Side-chain replacements in a minibinder against a Knr4/Smi1-like protein

The surface this binder covers is a patchwork of loops, strands and helices, with aromatic and aliphatic side chains set among charged ones. It belongs to a Knr4/Smi1-like domain-containing protein from Pseudomonadota. Nothing here was measured in a lab: all structures and outcomes are computed.

Target sequence: MRPDQYLAHLQAVYAAFQLPFDPMPPAGEQELAALVAELGPLDPDLAALWRLTASSSSDRTQPLFQRPGFVDALDLLTPAQAKARAAGMEKRAQRMWDLAGPASQDPRLSGRWWQAGWQPFASFYGDIVLLVDQHPGPEGQRGQIIAYVHDPDQIQWIAPSFGAYLQAAADSIDSDREEFLNGPLDELE

Starting binder, 89 residues: MEQLKKDIEQIKEYAKRLKDVREGKSNEDGVSLLYAVFDFLDELGFDNAFEEDEDKFDEENPEPMLKITVNFLKRLYIRERKKYEELQQ

The predicted pose of the binder on its target:
Amino acid sequence: MRPDQYLAHLQAVYAAFQLPFDPMPPAGEQELAALVAELGPLDPDLAALWRLTASSSSDRTQPLFQRPGFVDALDLLTPAQAKARAAGMEKRAQRMWDLAGPASQDPRLSGRWWQAGWQPFASFYGDIVLLVDQHPGPEGQRGQIIAYVHDPDQIQWIAPSFGAYLQAAADSIDSDREEFLNGPLDELE
Amino acid sequence: MEQLKKDIEQIKEYAKRLKDVREGKSNEDGVSLLYAVFDFLDELGFDNAFEEDEDKFDEENPEPMLKITVNFLKRLYIRERKKYEELQQ
């Protein structure tokens, strides 16, 4: 699925429940260039997405992403937030290795806690971070989507590409749109 | 576990209380309630939940943070409820 198709799909999801959909304006080219200087060339689909919208709505009531098969509703990070997240993960990588060893036993993953060229792009309140992985393990693919999760801390494989991830996220959202949109609190009563 | 179930119920209660404050259905002080919720979230391990929203908290105008916090608690409730249900299988 292309980024423009994905955003149109999300617009339709929100509209079907008469909810506002107000993603932020496109990221500026200066902001994208600063991220490229830090992380290297961006995944083409991620770059295309940021040229359509810099982030989810500023009030965090309109998430853009879901981890397939889970109810996590994630916000798109701005390029500046992605850069900051990358720096934080890089800074903590040696400590995480010392505490837990490899981040994963999945042969699609390198087992690292951070690798130069990883590209954070989404977050669930800091508890889950989605990234583009440009340096997979032996059974993985360049440009695959991975997640940093907690409890326990680990790296998980999510999808073989950004486009495949967008399709999987859309399908997951469609399996229960009301749940993704955090249906009315009266369901909690 | 029993503790997970209690935490889920507490998440739901705080979400309801914050929603009621936002809607004018409660006389509870919104700023005091936010601090109670933040302490509770710290105990659960979510002390960094609003790291990207620090510029939105203003004690003179708490509405933006009330809105963000209600939304987080709703999403957290749904996730933790599903985690609990999976453990029961």

The binder meets the target mainly through its third helix and the loop region before it. Replacements always refer to the binder. Each variant is built on and compared with the reference, meaning the best design so far.

What does E51H+F72Y do to the starting design? Predicted affinity stays about the same. In helix 3, Y72 keeps the phenylalanine's contacts with target F124 and Y125 and adds a hydrogen bond to target D127. Loop position 51 only grazes target R85 with either side chain. The extra bond brings no evident net gain in this pair, and neither replacement is kept.

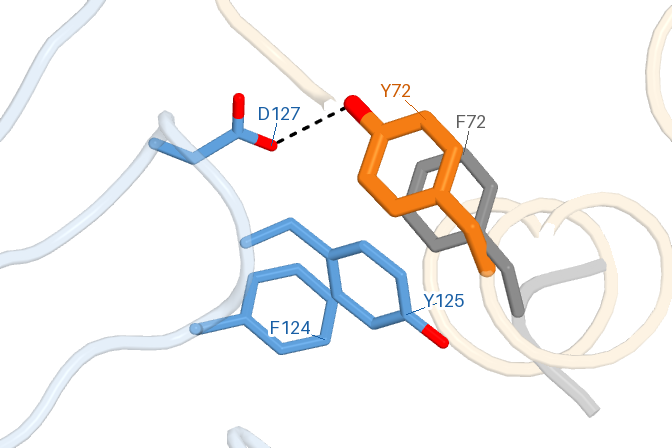
F72Y beside target F124, Y125 and D127, with the old side chain gray, the new one orange and target residues blue. Here and below, any dashes link polar atoms that lie close in one sampled model; the discussion ignores those that don't recur across predictions.

How does T69V+I78T, both in helix 3, compare? The modelled interaction gets stronger, and this variant becomes the reference. I78 lay against target V71 and N182. T78 still touches V71, also meets target E179, and hydrogen-bonds to N182. A small hydroxyl side chain may suit this partly polar spot, though V69, which makes no lasting target contact, could also contribute.

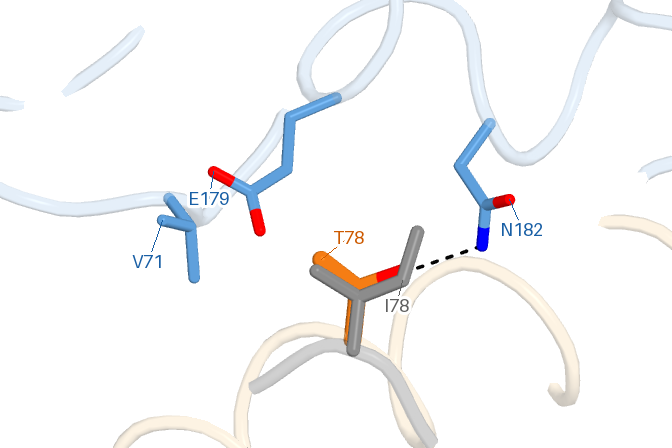
I78T with target V71, E179 and N182.

What follows from N48D+E60D+V70L? Predicted affinity is higher, and all three are carried forward. In the loop, N48 only brushed target R85 and Y125, whereas D48 forms a salt bridge and a backbone hydrogen bond with R85. Binder E51 now rests against that arginine too. Positions 60 and 70 have no persistent target contact, so the new charge pair is the likeliest explanation, although it is not tested alone.

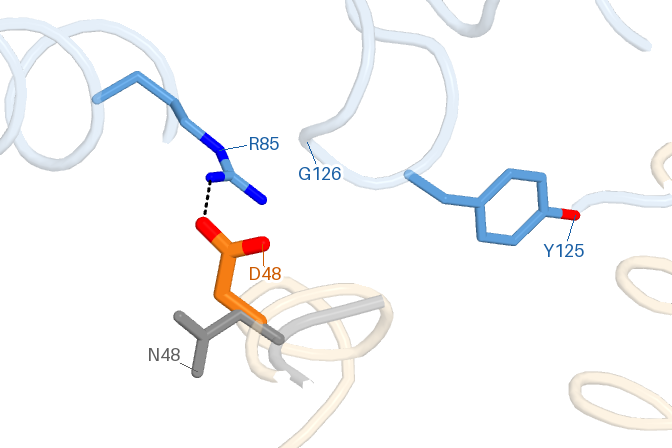
N48D with target R85, Y125 and G126.

What is the effect of K74L in helix 3? It is predicted to stabilize the complex and joins the reference. The lysine touched target L188, while the leucine lies against both L185 and L188. A branched nonpolar side chain probably fits these target leucines better than one ending in a charge.

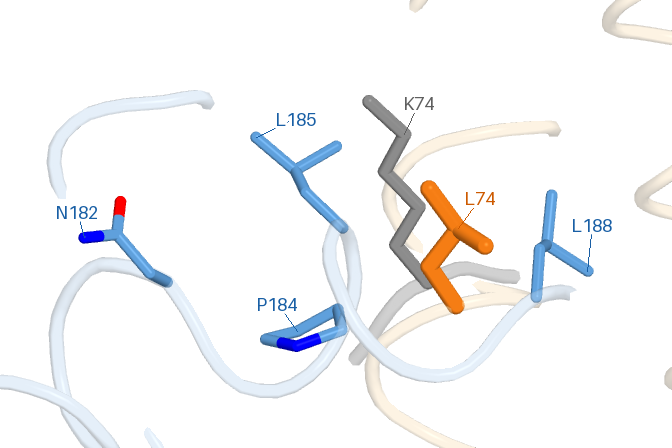
K74L with target N182, P184, L185 and L188.

How does E52Y fare in the loop? The modelled interaction gets weaker, so E52 stays. The glutamate lies along target L77 and Q81 and forms a salt bridge with target R85, but tyrosine keeps only the Q81 contact. Binder D48 also loses its backbone hydrogen bond to R85, and E51 its packing there, suggesting that these acidic residues depend on one another.

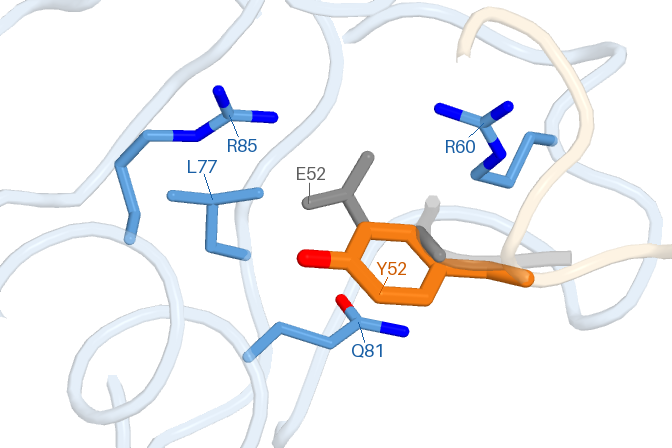
E52Y with target R60, L77, Q81 and R85.

What happens with Y77F in helix 3? Predicted affinity is lower, and the tyrosine is retained. Y77 rests on target E187, whereas F77 merely skims target L188. The hydroxyl may help the ring sit beside an acidic neighbor. Binder D48 and E51 also lose contacts with target R85, a knock-on effect that the local change does not explain.

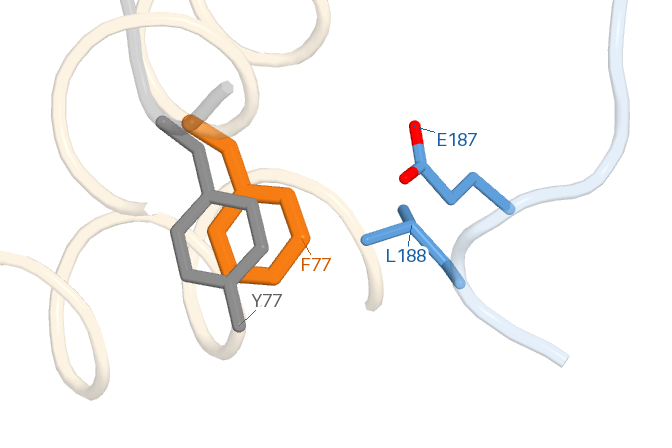
Y77F with target E187 and L188.

Where does E52H+L76I leave the design? It is far inferior by the score and is dropped. H52 touches target Q81 but gives up L77 and the bridge to R85, and binder D48 loses both its bonds to that arginine. In helix 3, I76 makes firmer contact with target F124 than leucine did. The disrupted acidic loop is a plausible cause, but the two replacements cannot be separated.

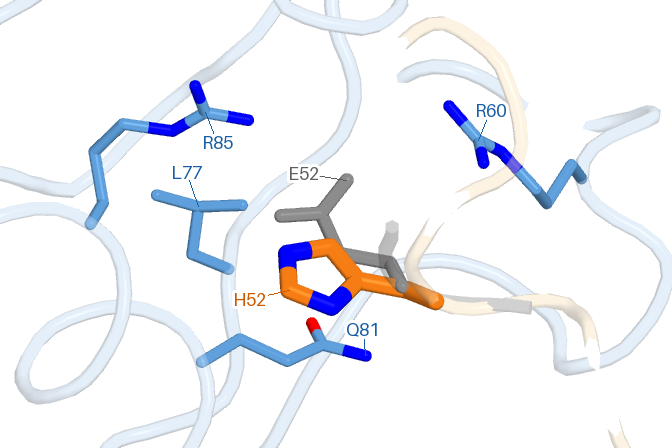
E52H with target R60, L77, Q81 and R85.

What comes of A49I+K67M? The pair is predicted to destabilize the complex greatly, so the reference stands. Loop residue A49 hardly reached the target, while I49 lies against target Y125, G126 and D127, with a backbone hydrogen bond to G126. In helix 3, M67 touches target T61 but lacks the lysine's salt bridge to target D59. Binder D48 also releases target R85. The lost charge pairs seem to outweigh the new packing.

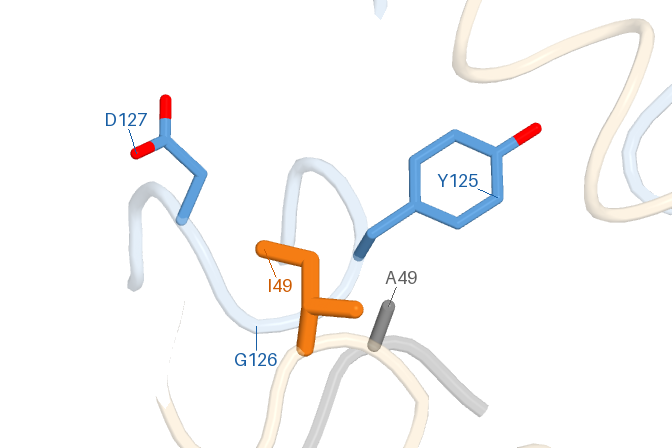
A49I with target Y125, G126 and D127.

How does E51Y+R79K+R81N perform? Predicted affinity is much lower, and none is adopted. Y51 exchanges a salt bridge with target R85 for contact with target A84. In helix 3, R79 bridged target D72 and D127 while lying on V71 and F124. K79 keeps only the D127 bridge and comes near the like charge of target R67. N81 loses only marginal contacts with target E187 and E189. The broken bridges at 51 and 79 are both reasonable suspects.

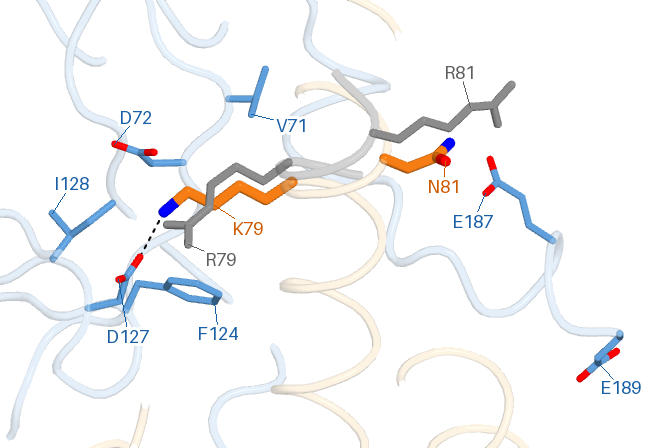
R79K and R81N with target V71, D72, F124, D127, I128, E187 and E189.

What about K19Q in helix 1? The modelled interaction is essentially unchanged, and K19 remains. The lysine only grazes target L188 and the glutamine has no regular partner, so this position appears to add little to the interface.

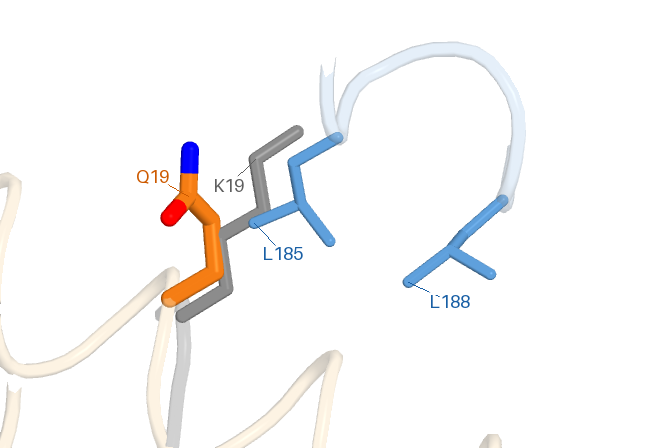
K19Q with target L185 and L188.

What does F72V+R75K do in helix 3? The modelled interaction gets much weaker, and the variant is set aside. V72 reaches target Y125 but no longer F124. R75 lay on target A73 and F124 and hydrogen-bonded to the backbone of target F180. K75 keeps F124 but turns toward target R60, D75 and Y125, forming a salt bridge with D75. Binder R79 also loses its bridge to target D72. The smaller side chains probably fill this region less well, though their shares are unknown.

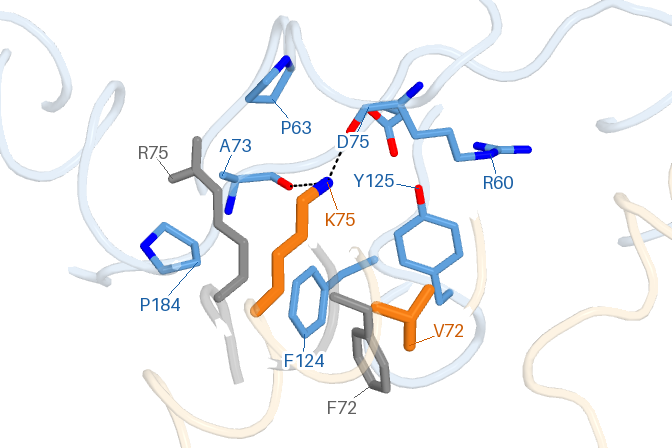
R75K and F72V with target R60, P63, A73, D75, F124, Y125 and P184.

How does F72I+R79K turn out? It is far inferior by the score, leaving the reference unchanged. I72 touches target Y125 but misses F124. K79 meets target F124 and I128 and bridges to D127, but loses V71 and D72. Arginine's broad charged head may span the two target aspartates in a way that lysine cannot, although this variant also removes the ring at 72.

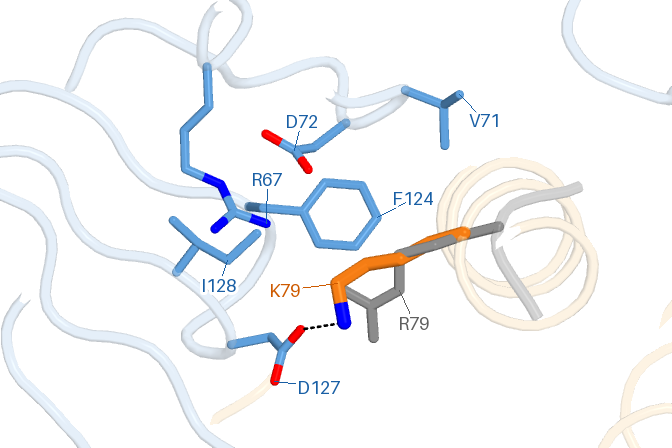
R79K with target R67, V71, D72, F124, D127 and I128.

What is the result of E52D? Predicted affinity is much lower, so glutamate is kept. D52 still touches target Q81 and bridges to R85, but no longer reaches target L77. Binder D48 loses both bonds to R85, and E51 stops packing against it. Charge alone is evidently insufficient, and the shorter side chain may force the loop into a poorer arrangement.

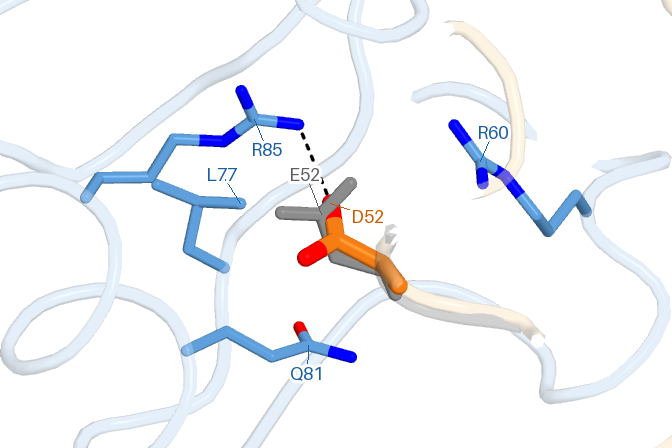
E52D with target R60, L77, Q81 and R85.

And E52W? It is predicted to destabilize the complex and is not retained. Tryptophan preserves the contacts with target L77 and Q81 but cannot form the salt bridge to R85, and binder D48 again lets go of that arginine. Together, the variants at 52 suggest that the site needs both glutamate's reach and its charge.

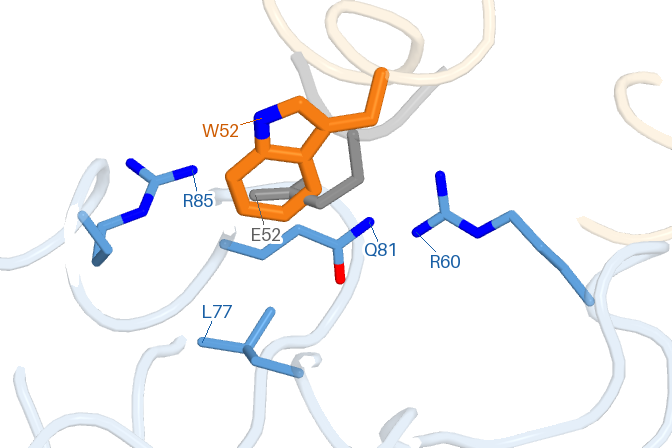
E52W with target R60, L77, Q81 and R85.

What does Y77R bring? The modelled interaction gets weaker, and Y77 stays. The arginine trades the ring's contact with target E187 for a salt bridge to target D186. Meanwhile binder L74 leaves target L188, R75 loses its bond to target F180, and R79 its bridge to target D72. Tyrosine may seat helix 3 in a way that neither arginine nor phenylalanine reproduces.

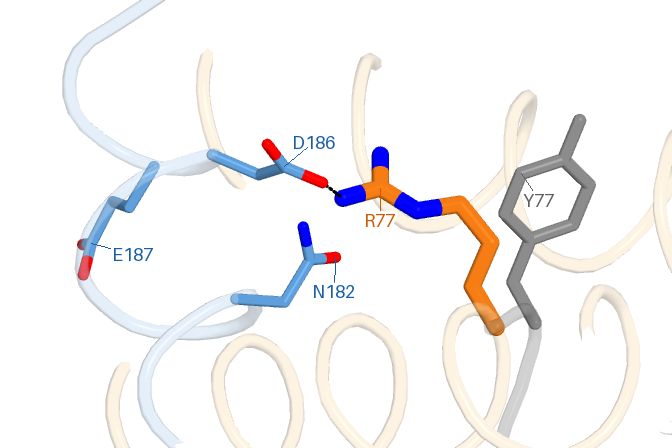
Y77R with target N182, D186 and E187.

How does D53W+L74M measure up? Predicted affinity is much lower, and both are discarded. In the loop, W53 lies on target Y125 and gives up the aspartate's salt bridge to target R60, while binder F50 loses its own contact with Y125. M74 keeps target L185 and L188 and adds P184. Since position 74 retains its partners, the bulky loop replacement is the likelier cause, though it is not isolated.

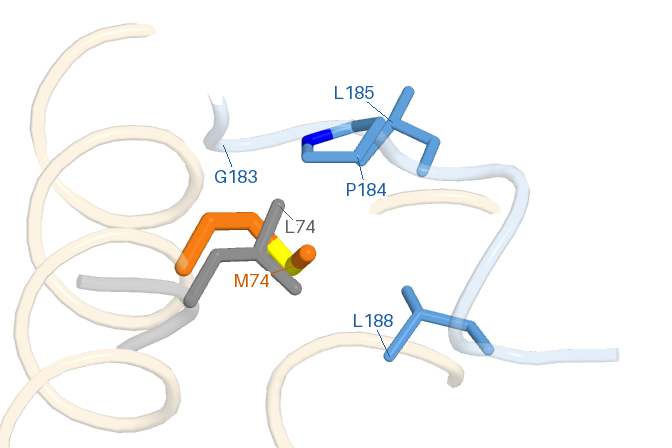
L74M with target G183, P184, L185 and L188.

What happens with D48E+K56S+F72M? The variant is far inferior by the score and is not carried forward. E48 forms salt bridges with target R85 and R92 but lacks the backbone hydrogen bond to R85. In the loop, S56 loses the lysine's hydrogen bond to the backbone of target S58. M72 touches target Y125 but not F124. Any of these losses could matter.

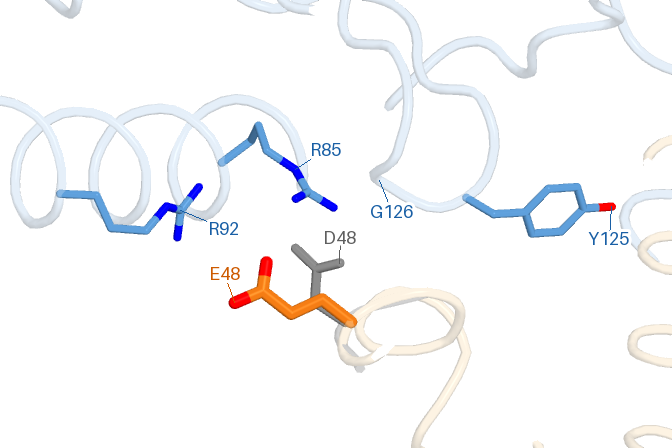
D48E with target R85, R92, Y125 and G126.

The best design overall is the reference carrying N48D+E60D+T69V+V70L+K74L+I78T. Its predicted affinity is far higher than that of the start, and its interface is modelled with confidence.

Final binder: MEQLKKDIEQIKEYAKRLKDVREGKSNEDGVSLLYAVFDFLDELGFDDAFEEDEDKFDEDNPEPMLKIVLNFLLRLYTRERKKYEELQQ

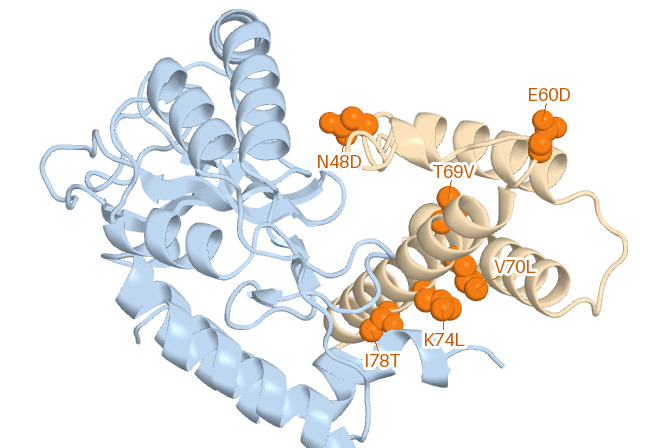
The final complex, with the target pale blue, the binder pale orange and side chains that differ from the start as orange spheres.

The predictions favor an acidic binder loop, with D48, E51 and E52 gathered around target R85 and D53 paired with target R60. The evidence is clearest at 52, where glutamate outperforms both a shorter acid and large aromatic side chains. Binder F46 and F50 rest on target D127 and Y125, and K56 bonds to the target backbone at S58.

In helix 3, the predictions favor nonpolar leucine at 74 against target L185 and L188, and tyrosine at 77 beside target E187. Variants with several replacements also point to an aromatic ring at 72 over target F124 and Y125, arginines at 75 and 79, and lysine at 67 for target D59. Binder N71 adds hydrogen bonds to target R60 and Y125, and K82 a salt bridge to target E179. Threonine at 78 arrived in an improved variant, but is not among the final model's steady contacts. The changes to avoid are those that loosen the acidic cluster at target R85, remove the ring at 72, swap the arginines at 75 or 79 for lysine, or gain a new contact at the expense of established salt bridges.